# Tuning an antibody against a Pseudomonas DUF3630 protein

The target, a DUF3630 domain-containing protein from Pseudomonas: MKNKIPPSELSIEKMHSGRSCLNLTSSVDWECFPDYADFILELLGGSIISKSDGADVRIWEVLIDNEYFFLAFDDFPVMITLESKSPQGDDYLPAFKALLVEKS

The starting binder, an antibody Fv: VH: QVQLVQSGAEVKKPGSSVKVSCKASGYTSSRIYIHWVRQAPGQGLEWMGIILLGVDWTYYNQRFKGRVTITADESTSTAYMELSSLRSEDTAVYYCARSLGPSGELDYWGQGTLVTVSS VL: DIVMTQTPLSLSVTPGQPASISCRSSQSLVNTAGDNLLHWYLQKPGQSPQLLIYKASNRASGVPDRFSGSGSGTDFTLKISRVEAEDVGVYYCMQSLPLLRTFGQGTKLEIK

Folding the sequences together gives this model.
């Protein structure tokens, strides 16, 4: 059904917008994304606020530690990411990465 | 009931280091952030840094420029703050305090630890 | 760093009378969730600070309803509707928008 967090996929990058994102996995497909999202948010203590599904992408708005993020699925290439929407979110992503490493 | 209990007062010479402990108890949350805040005599509050217990993550006030190191021992639920290269202006009461998130309020505070730096 | 400015720095109040303390930040304290990340603390003589108000207007557990907080963005106010002797101490505002917390310089409240 869904994969646990693969260690080799957890990385933080800067997006073209200047915001940071946390790469989570390339091993979870479209159909398993909802279960994976629930798993990640349970570990981070977050919740889903809204869902937007397109043809090749799923962009779900999530609330973690009183900040909004995008939990995104992209099909080209397959990747699930947690994208910051603010300077505060940029600063939180390293803590979230460390939590996912410790609790996986 | 949440409690934060700190180690006792210390007297130090300039150029030495101090390590203050903060033991947390009585909480049920799986995620606890411990902050360190100091207060020089007659002065206001100054935030020093934060650690997430049980996780290898910290963030520091750059004002201290690597003189502060915050660590924790999850098995004893104890956070530590070490301040090195002490100066007389580091004389202060050092508090630990808790939040439940990286942007959260400091809802519980330790009793404070007086560190006196004198030659 | 976000600068927090409190006024007044000191006030002396007759018991039973109201008190008001202002806190101004050098930039907005609103996060993406729309919360104002501004908190109020009371440090009674010889004690650690204690939380009074979080996110601008929410009273912490056990705080009497004579304490109220208001404001948004950059301007915030703590009000005490009827000051009591136990309210003596130094009041601090603190912001938590970035990881780096900063405090106001404090407002000493005395009873006259």
């Amino acid at each position: 059904m869904k994969n646990k967090i693969p260690p080799s996929e957890l990385s933080i990058e800067k997006m073209h917008s200047g915001r940071s994102c946390l790469n989570l996995t390339s091993s979870v497909d479209w159909e398993c994304f909802p279960d994976y999202a629930d798993f990640i948010l349970e570990l981070l203590g977050g919740s889903i606020i809204s869902k937007s599904d397109g043809a090749d992408v799923r962009i779900w708005e999530v609330l973690i530690d009183n900040e909004y993020f995008f939990l995104a699925f992209d099909d080209f290439p397959v990747m699930i990411t947690l994208e910051s929407k603010s300077p505060q979110g940029d600063d939180y992503l390293p803590a979230f990465k460390a939590l996912l490493v410790e609790k996986s | 009931q949440v409690q934060l209990v700190q180690s006792g007062a210390e007297v130090k010479k300039p150029g030495s280091s101090v390590k203050v402990s903060c033991k947390a108890s009585g909480y049920t949350s799986s995620r606890i952030y411990i902050h360190w805040v100091r207060q020089a005599p007659g002065q206001g509050l100054e935030w020093m840094g934060i650690i997430l217990l049980g996780v290898d993550w910290t963030y520091y006030n750059q004002r201290f420029k690597g003189r502060v190191t915050i660590t924790a021992d999850e098995s004893t639920s104890t956070a530590y703050m070490e301040l090195s290269s002490l100066r007389s202006e580091d004389t202060a009461v050092y508090y630990c305090a808790r939040s439940l998130g990286p942007s959260g309020e400091l809802d519980y505070w330790g009793q404070g630890t007086l560190v006196t730096v004198s030659s | 760093d976000i600068v927090m400015t409190q006024t007044p720095l000191s006030l002396s109040v007759t018991p039973g009378q109201p008190a008001s303390i202002s806190c101004r930040s050098s930039q907005s304290l609103v996060n993406t969730a729309g919360d104002n990340l501004l908190h109020w603390y009371l440090q009674k003589p010889g004690q650690s600070p204690q939380l009074l108000i979080y996110k601008a207007s929410n009273r912490a557990s056990g705080v009497p309803d004579r304490f109220s907080g208001s404001g948004s963005g950059t301007d915030f106010t703590l009000k005490i509707s009827r000051v009591e002797a136990e309210d003596v101490g130094v009041y601090y505002c603190m912001q938590s928008l970035p990881l780096l917390r900063t405090f106001g310089q404090g407002t000493k409240l005395e009873i006259k």

The site combines a helical face, including target Y92, A95, F96, L99 and E102, with a polar stretch from D65 to Y68. The heavy chain covers much of the helix and reaches D65, while the light chain lies along N66 to Y68 and Q88 to Y92. Binder residues are labelled heavy or light and numbered sequentially along each chain.

All structures and outcomes here are computed by a model, not measured. Each step alters the current lead, initially the starting binder.

## 1. Heavy S103->D

Heavy S103 hydrogen-bonds to target Y92 and the backbone of D65. Aspartate is expected to hurt greatly and is dropped. The model cannot place this variant reliably, but a negative charge beside acidic D65 is a plausible cause.

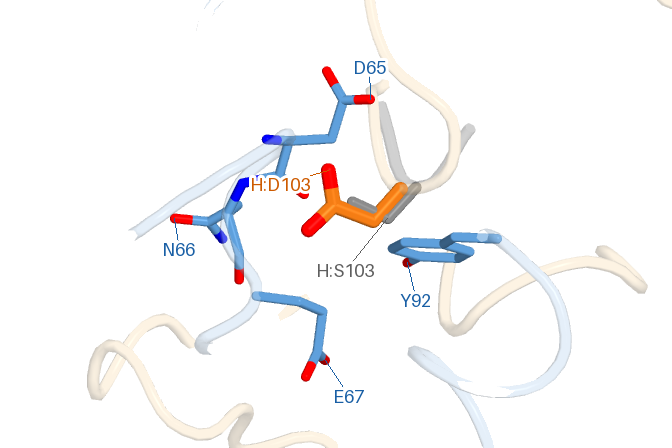
Heavy S103->D laid onto the earlier pose, with the old side chain gray, the new one orange, and target D65, N66, E67 and Y92 blue. Only one of the repeated predictions is pictured each time, with dashes for its possible hydrogen bonds; only those that persist from model to model count as bonds in the text.

## 2. Heavy Y33->I, heavy V55->W, light K55->L

Heavy V55 rests against target A98, L99 and E102. Heavy Y33 only grazes target D65 and A95, as light K55 does N66. The variant comes out far behind in the prediction, with no dependable placement. Tryptophan may be too bulky against the helix, though any of the changes could be responsible.

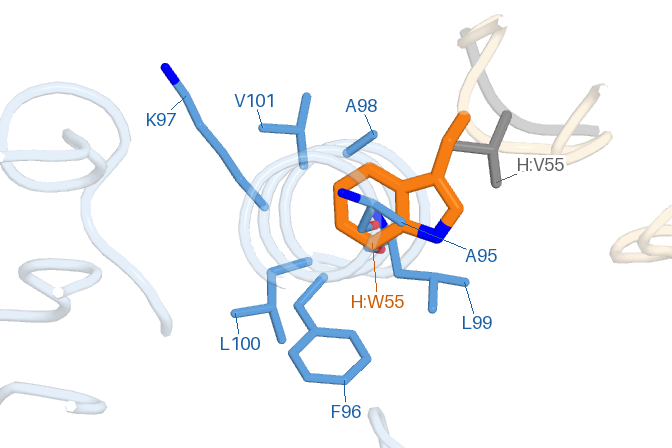
Heavy V55->W overlaid on the earlier pose, near target A95, A98 and L99.

## 3. Heavy L52->Y, light T32->L, light P98->Q

Heavy L52 leans on target L99, light T32 hydrogen-bonds to target E67 and the Y68 backbone, and light P98 skims target Q88. By the model, this combination is much less likely to bind. Its contacts are uncertain, but leucine lacks threonine's hydrogen-bonding hydroxyl, which may contribute.

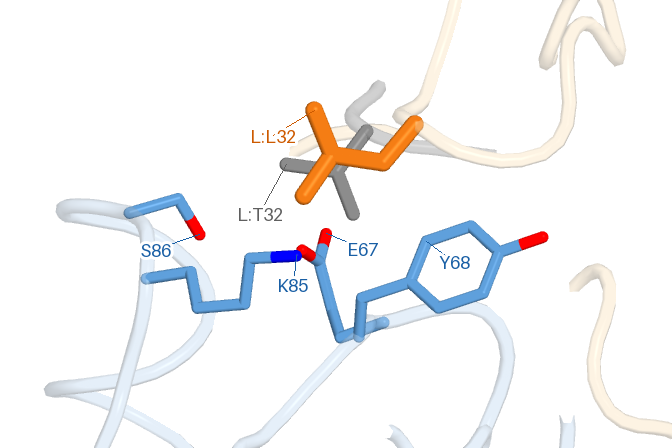
Light T32->L beside target E67, Y68, K85 and S86.

## 4. Heavy G54->L

Heavy G54, in CDR-H2, just reaches target E102. With leucine here, the design is predicted to bind more weakly. The contact stays marginal, while heavy R31 and W57 gain packing against target L44 and A98, respectively. These contacts do not explain the loss; perhaps the loop needs glycine's backbone freedom.

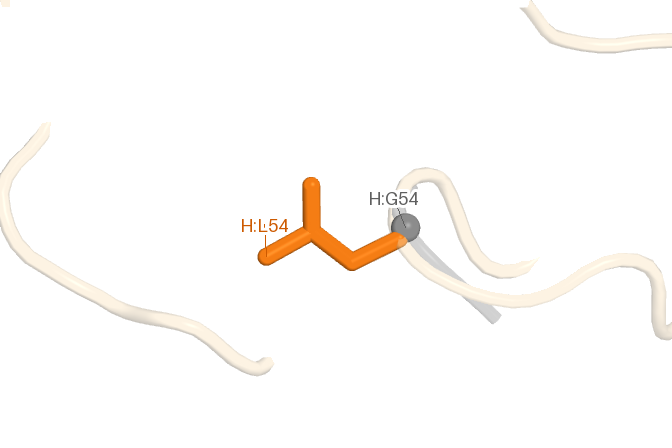
Heavy G54->L, with no target residue close enough to draw.

## 5. Heavy P102->T

Heavy P102, in CDR-H3, sits against target D65 and Y92. Threonine comes out behind in the prediction.

It keeps both neighbours, reaches target F96, and adds hydrogen bonds to Y92 and the D65 backbone. Target Y92 also gains a bond with light R101 but loses one with heavy S103. Extra hydrogen bonds need not pay off: here they may fail to offset the cost of stripping water from a hydroxyl or loosening the loop.

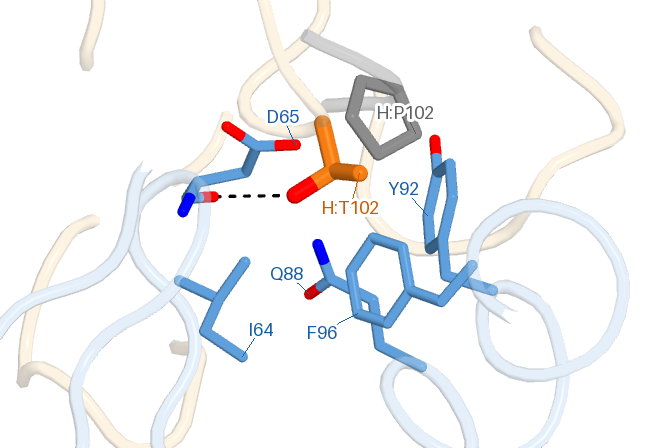
Heavy P102->T among target D65, Y92 and F96.

## 6. Heavy P102->D, light A33->T, light L97->T

Besides the proline against target D65 and Y92, this step replaces light A33, against target N66 and Y68, and light L97, against target Q88. Together the changes are expected to hurt badly, and no reliable complex emerges. Repulsion between the new aspartate and D65 is one possible contributor.

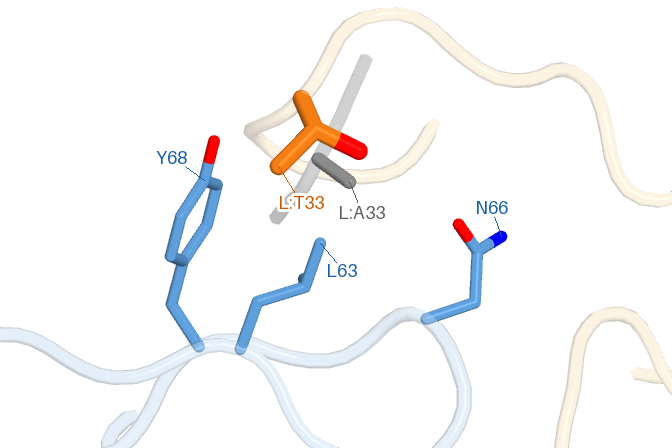
Light A33->T overlaid on the earlier pose, near target L63, N66 and Y68.

## 7. Heavy L52->N, heavy G54->H, light D35->T

Heavy L52 contacts target L99, heavy G54 brushes target E102, and light D35 hydrogen-bonds to target N66. Predicted binding is far weaker, and the geometry is unresolved. Putting polar asparagine against a hydrophobic leucine may be part of the cost.

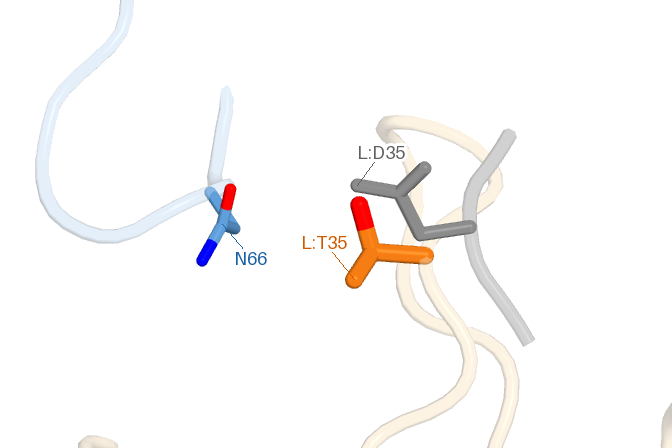
Light D35->T next to target N66.

## 8. Heavy L52->D, heavy G101->L, light L100->P

Heavy L52 again gives up its place against target L99. Heavy G101 scarcely meets target D65, and light L100 has no lasting contact. The variant falls far behind in the prediction and cannot be placed with confidence. A buried charge or distorted loops could account for this. The starting binder is still the current lead.

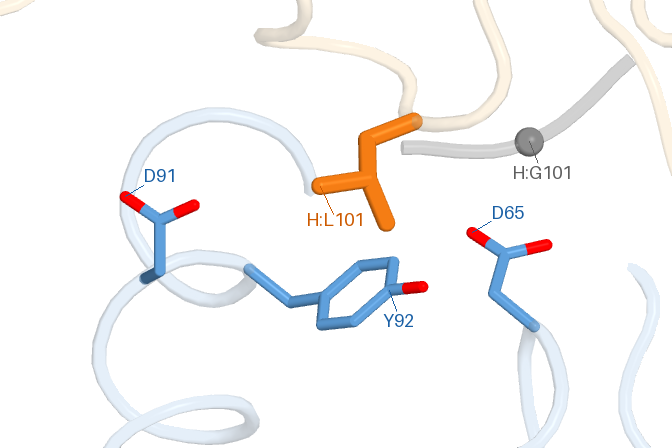
Heavy G101->L with target D65, D91 and Y92.

## 9. Heavy R31->K, heavy L106->F, light P98->L

Heavy R31, in CDR-H1, forms a salt bridge with target D65, hydrogen-bonds to the L44 backbone and lies against L99. Heavy L106 has no persistent target contact, and light P98 grazes target Q88. This design is predicted to bind more tightly and becomes the current lead.

Lysine, also long and positive, keeps all three of arginine's interactions. The other new residues add no contacts, and light T32 loses its packing against target Y68. The contacts therefore leave the gain unexplained, and no single change can be credited.

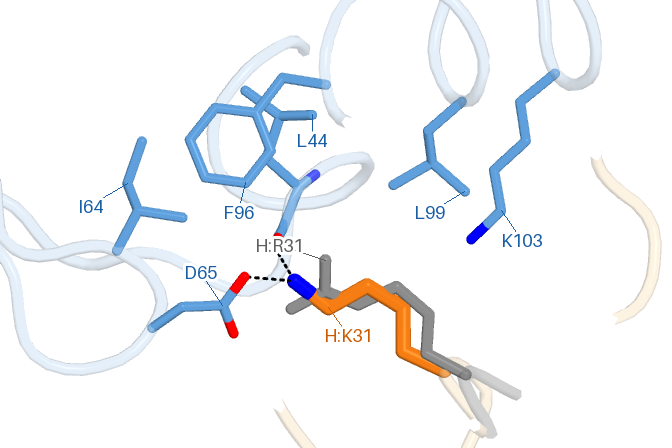
Heavy R31->K among target L44, D65 and L99.

## 10. Heavy S103->R

In the current lead, heavy S103 hydrogen-bonds to target Y92. Arginine makes binding much less likely, by the model, and leaves no trustworthy structure. Since both charges fare poorly here, the position probably suits a small, neutral hydrogen-bonding group.

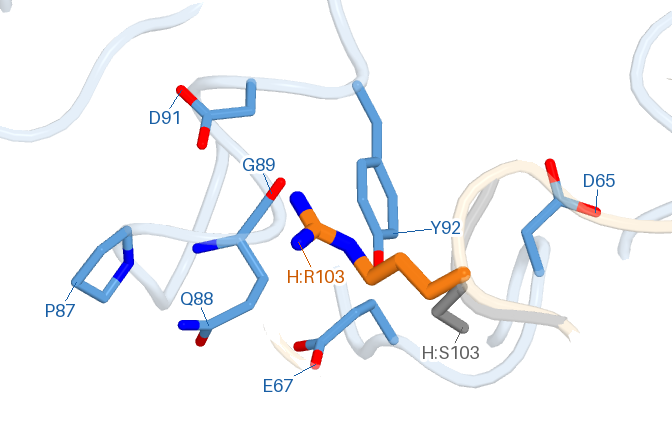
Heavy S103->R overlaid on the earlier pose, near target D65, E67, D91 and Y92.

## 11. Heavy P102->L, heavy S103->Y, light L97->R

Heavy P102 touches target D65 and Y92, heavy S103 bonds to that tyrosine, and light L97 meets target Q88. The set is expected to hurt and is not kept.

The antibody now docks differently. Heavy L102 lies against target I5 and F39, heavy Y103 contacts target D38 and F39 and hydrogen-bonds to E42, and light R97 forms a salt bridge with target D38. The larger side chains may not fit together in the original arrangement.

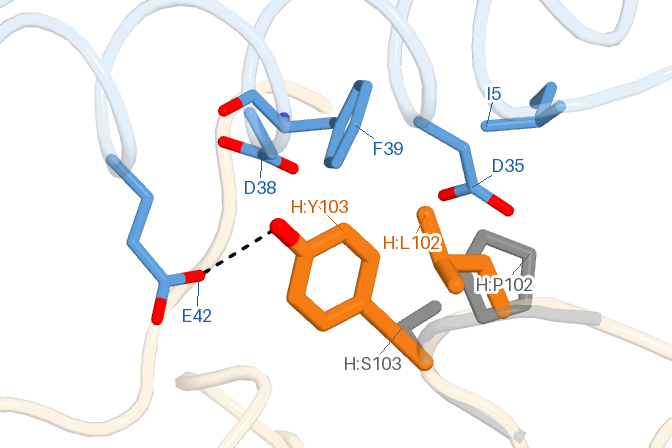
Heavy S103->Y and P102->L near target I5, D38, F39 and E42, with the old binder laid onto the new pose.

## 12. Heavy G54->H, heavy V55->M, light T32->E

Heavy G54 skims target E102, heavy V55 covers target A98, L99 and E102, and light T32 hydrogen-bonds to target E67. The prediction puts this variant far behind, without a settled binding mode. Glutamate facing E67 could be repelled, and the larger CDR-H2 residues could crowd the helix.

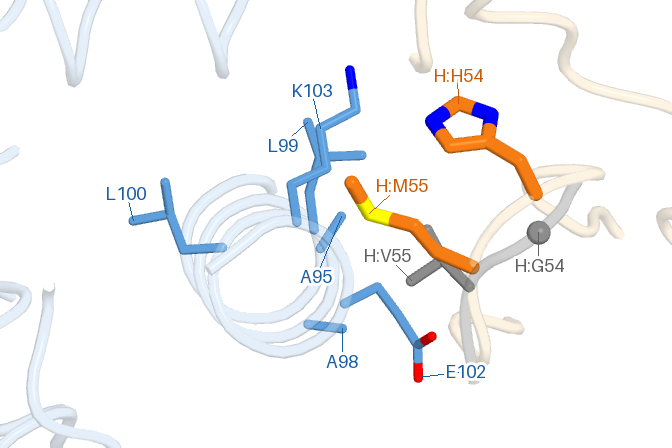
Heavy V55->M and G54->H overlaid on the earlier pose, near target A98, L99 and E102.

## 13. Heavy S30->Q, heavy L100->H, light L99->V

Heavy S30 and L100 make glancing contact with target K103 and D65, respectively, while light L99 rests on target D91. The variant is predicted to bind far more weakly. With no reliable structure the cause is unclear, although shorter valine might lose its reach to D91.

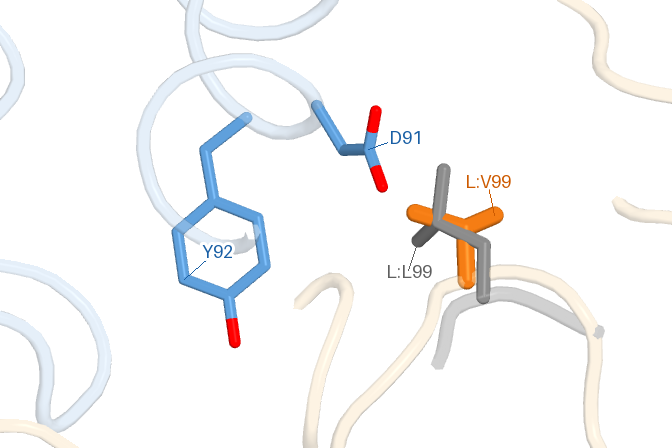
Light L99->V beside target D91 and Y92.

## 14. Heavy P102->F, light L98->T, light L99->W

Heavy P102 meets target D65 and Y92, light L98 brushes target Q88, and light L99 contacts target D91. These changes are expected to hurt severely, so the step 9 design remains the current lead.

Yet phenylalanine adds contact with target A95 and F96, and tryptophan spreads over D91, Y92 and A95, hydrogen-bonding to the D91 backbone. Heavy S103 gains a bond to the target D65 backbone, while light T98 has no stable contact. The contacts do not account for so large a loss; two big rings may strain the fit.

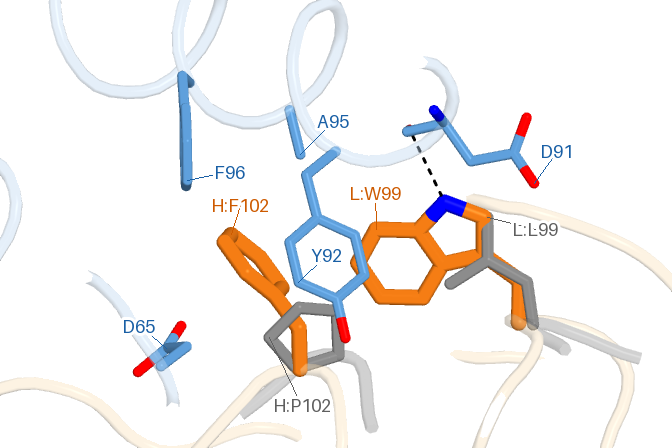
Heavy P102->F and light L99->W with target D65, D91, Y92, A95 and F96.

## 15. Light T32->S

Light T32, in CDR-L1, hydrogen-bonds to target E67. Serine comes out ahead in the prediction and is carried forward. It keeps that bond while shedding a methyl group, suggesting that the hydroxyl does the work and sits more easily on a smaller side chain.

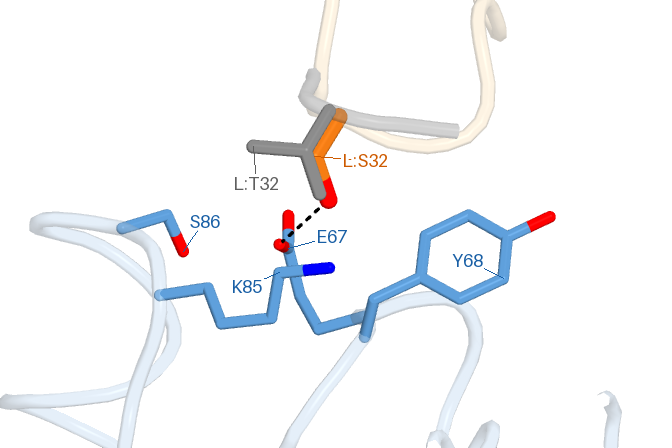
Light T32->S beside target E67, Y68, K85 and S86.

## 16. Heavy W57->Y, heavy P102->L, light D35->N

Heavy W57 lies over target P94 and A95, heavy P102 touches target D65 and Y92, and light D35 now only grazes target N66. The combination is expected to help and becomes the current lead.

Tyrosine keeps tryptophan's contacts, asparagine stays marginal, and leucine nestles against target Y92, A95 and F96. Heavy L52 regains packing against target L99, and new hydrogen bonds join heavy S103 to target N66 and light N31 to target E67. Leucine plausibly suits this hydrophobic patch, but it is never tested alone, and it also appears in the losing combination of step 11.

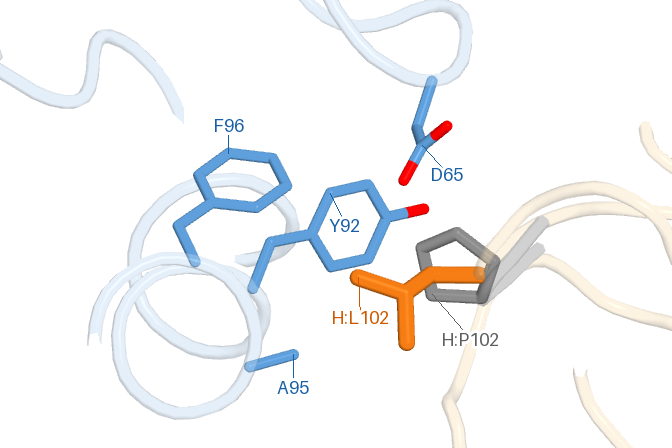
Heavy P102->L among target D65, Y92, A95 and F96.

## What the predictions favor

The best design overall combines steps 9, 15 and 16: VH: QVQLVQSGAEVKKPGSSVKVSCKASGYTSSKIYIHWVRQAPGQGLEWMGIILLGVDYTYYNQRFKGRVTITADESTSTAYMELSSLRSEDTAVYYCARSLGLSGEFDYWGQGTLVTVSS VL: DIVMTQTPLSLSVTPGQPASISCRSSQSLVNSAGNNLLHWYLQKPGQSPQLLIYKASNRASGVPDRFSGSGSGTDFTLKISRVEAEDVGVYYCMQSLLLLRTFGQGTKLEIK

It comes out far ahead of the start in the prediction, with a confidently modelled interface.

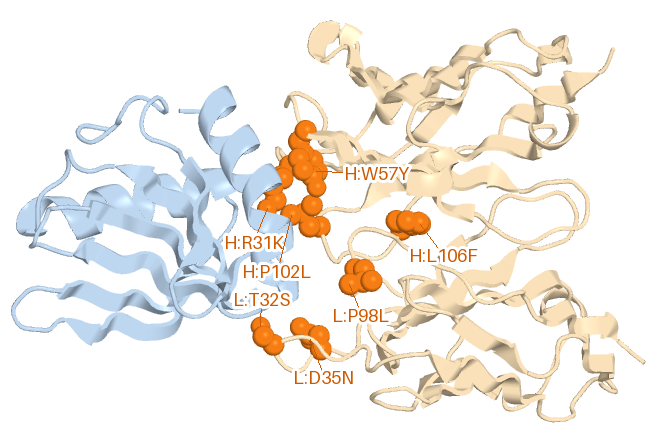
The final complex, with the target pale blue, the binder pale orange and the changed side chains as orange spheres.

Along the target helix, the predictions favor moderately sized hydrophobic groups: heavy L52 and V55 against target L99, an aromatic at heavy 57 over target P94 and A95, and heavy L102 against target Y92, A95 and F96. Light L97 and L99 cover the end near target Q88 and D91. Support for these choices comes largely from grouped changes.

Along the polar stretch, they favor a positive side chain at heavy 31 for target D65, and small, neutral hydrogen-bonding residues at heavy 103, light 31 and light 32 for target D65 to E67.

They disfavor either charge at heavy 103, leucine in place of heavy G54, and threonine at heavy 102. Less certainly, they argue against acids facing target D65 or E67, polar replacements for heavy L52, and extra bulk at heavy 55 or at several CDR3 positions at once.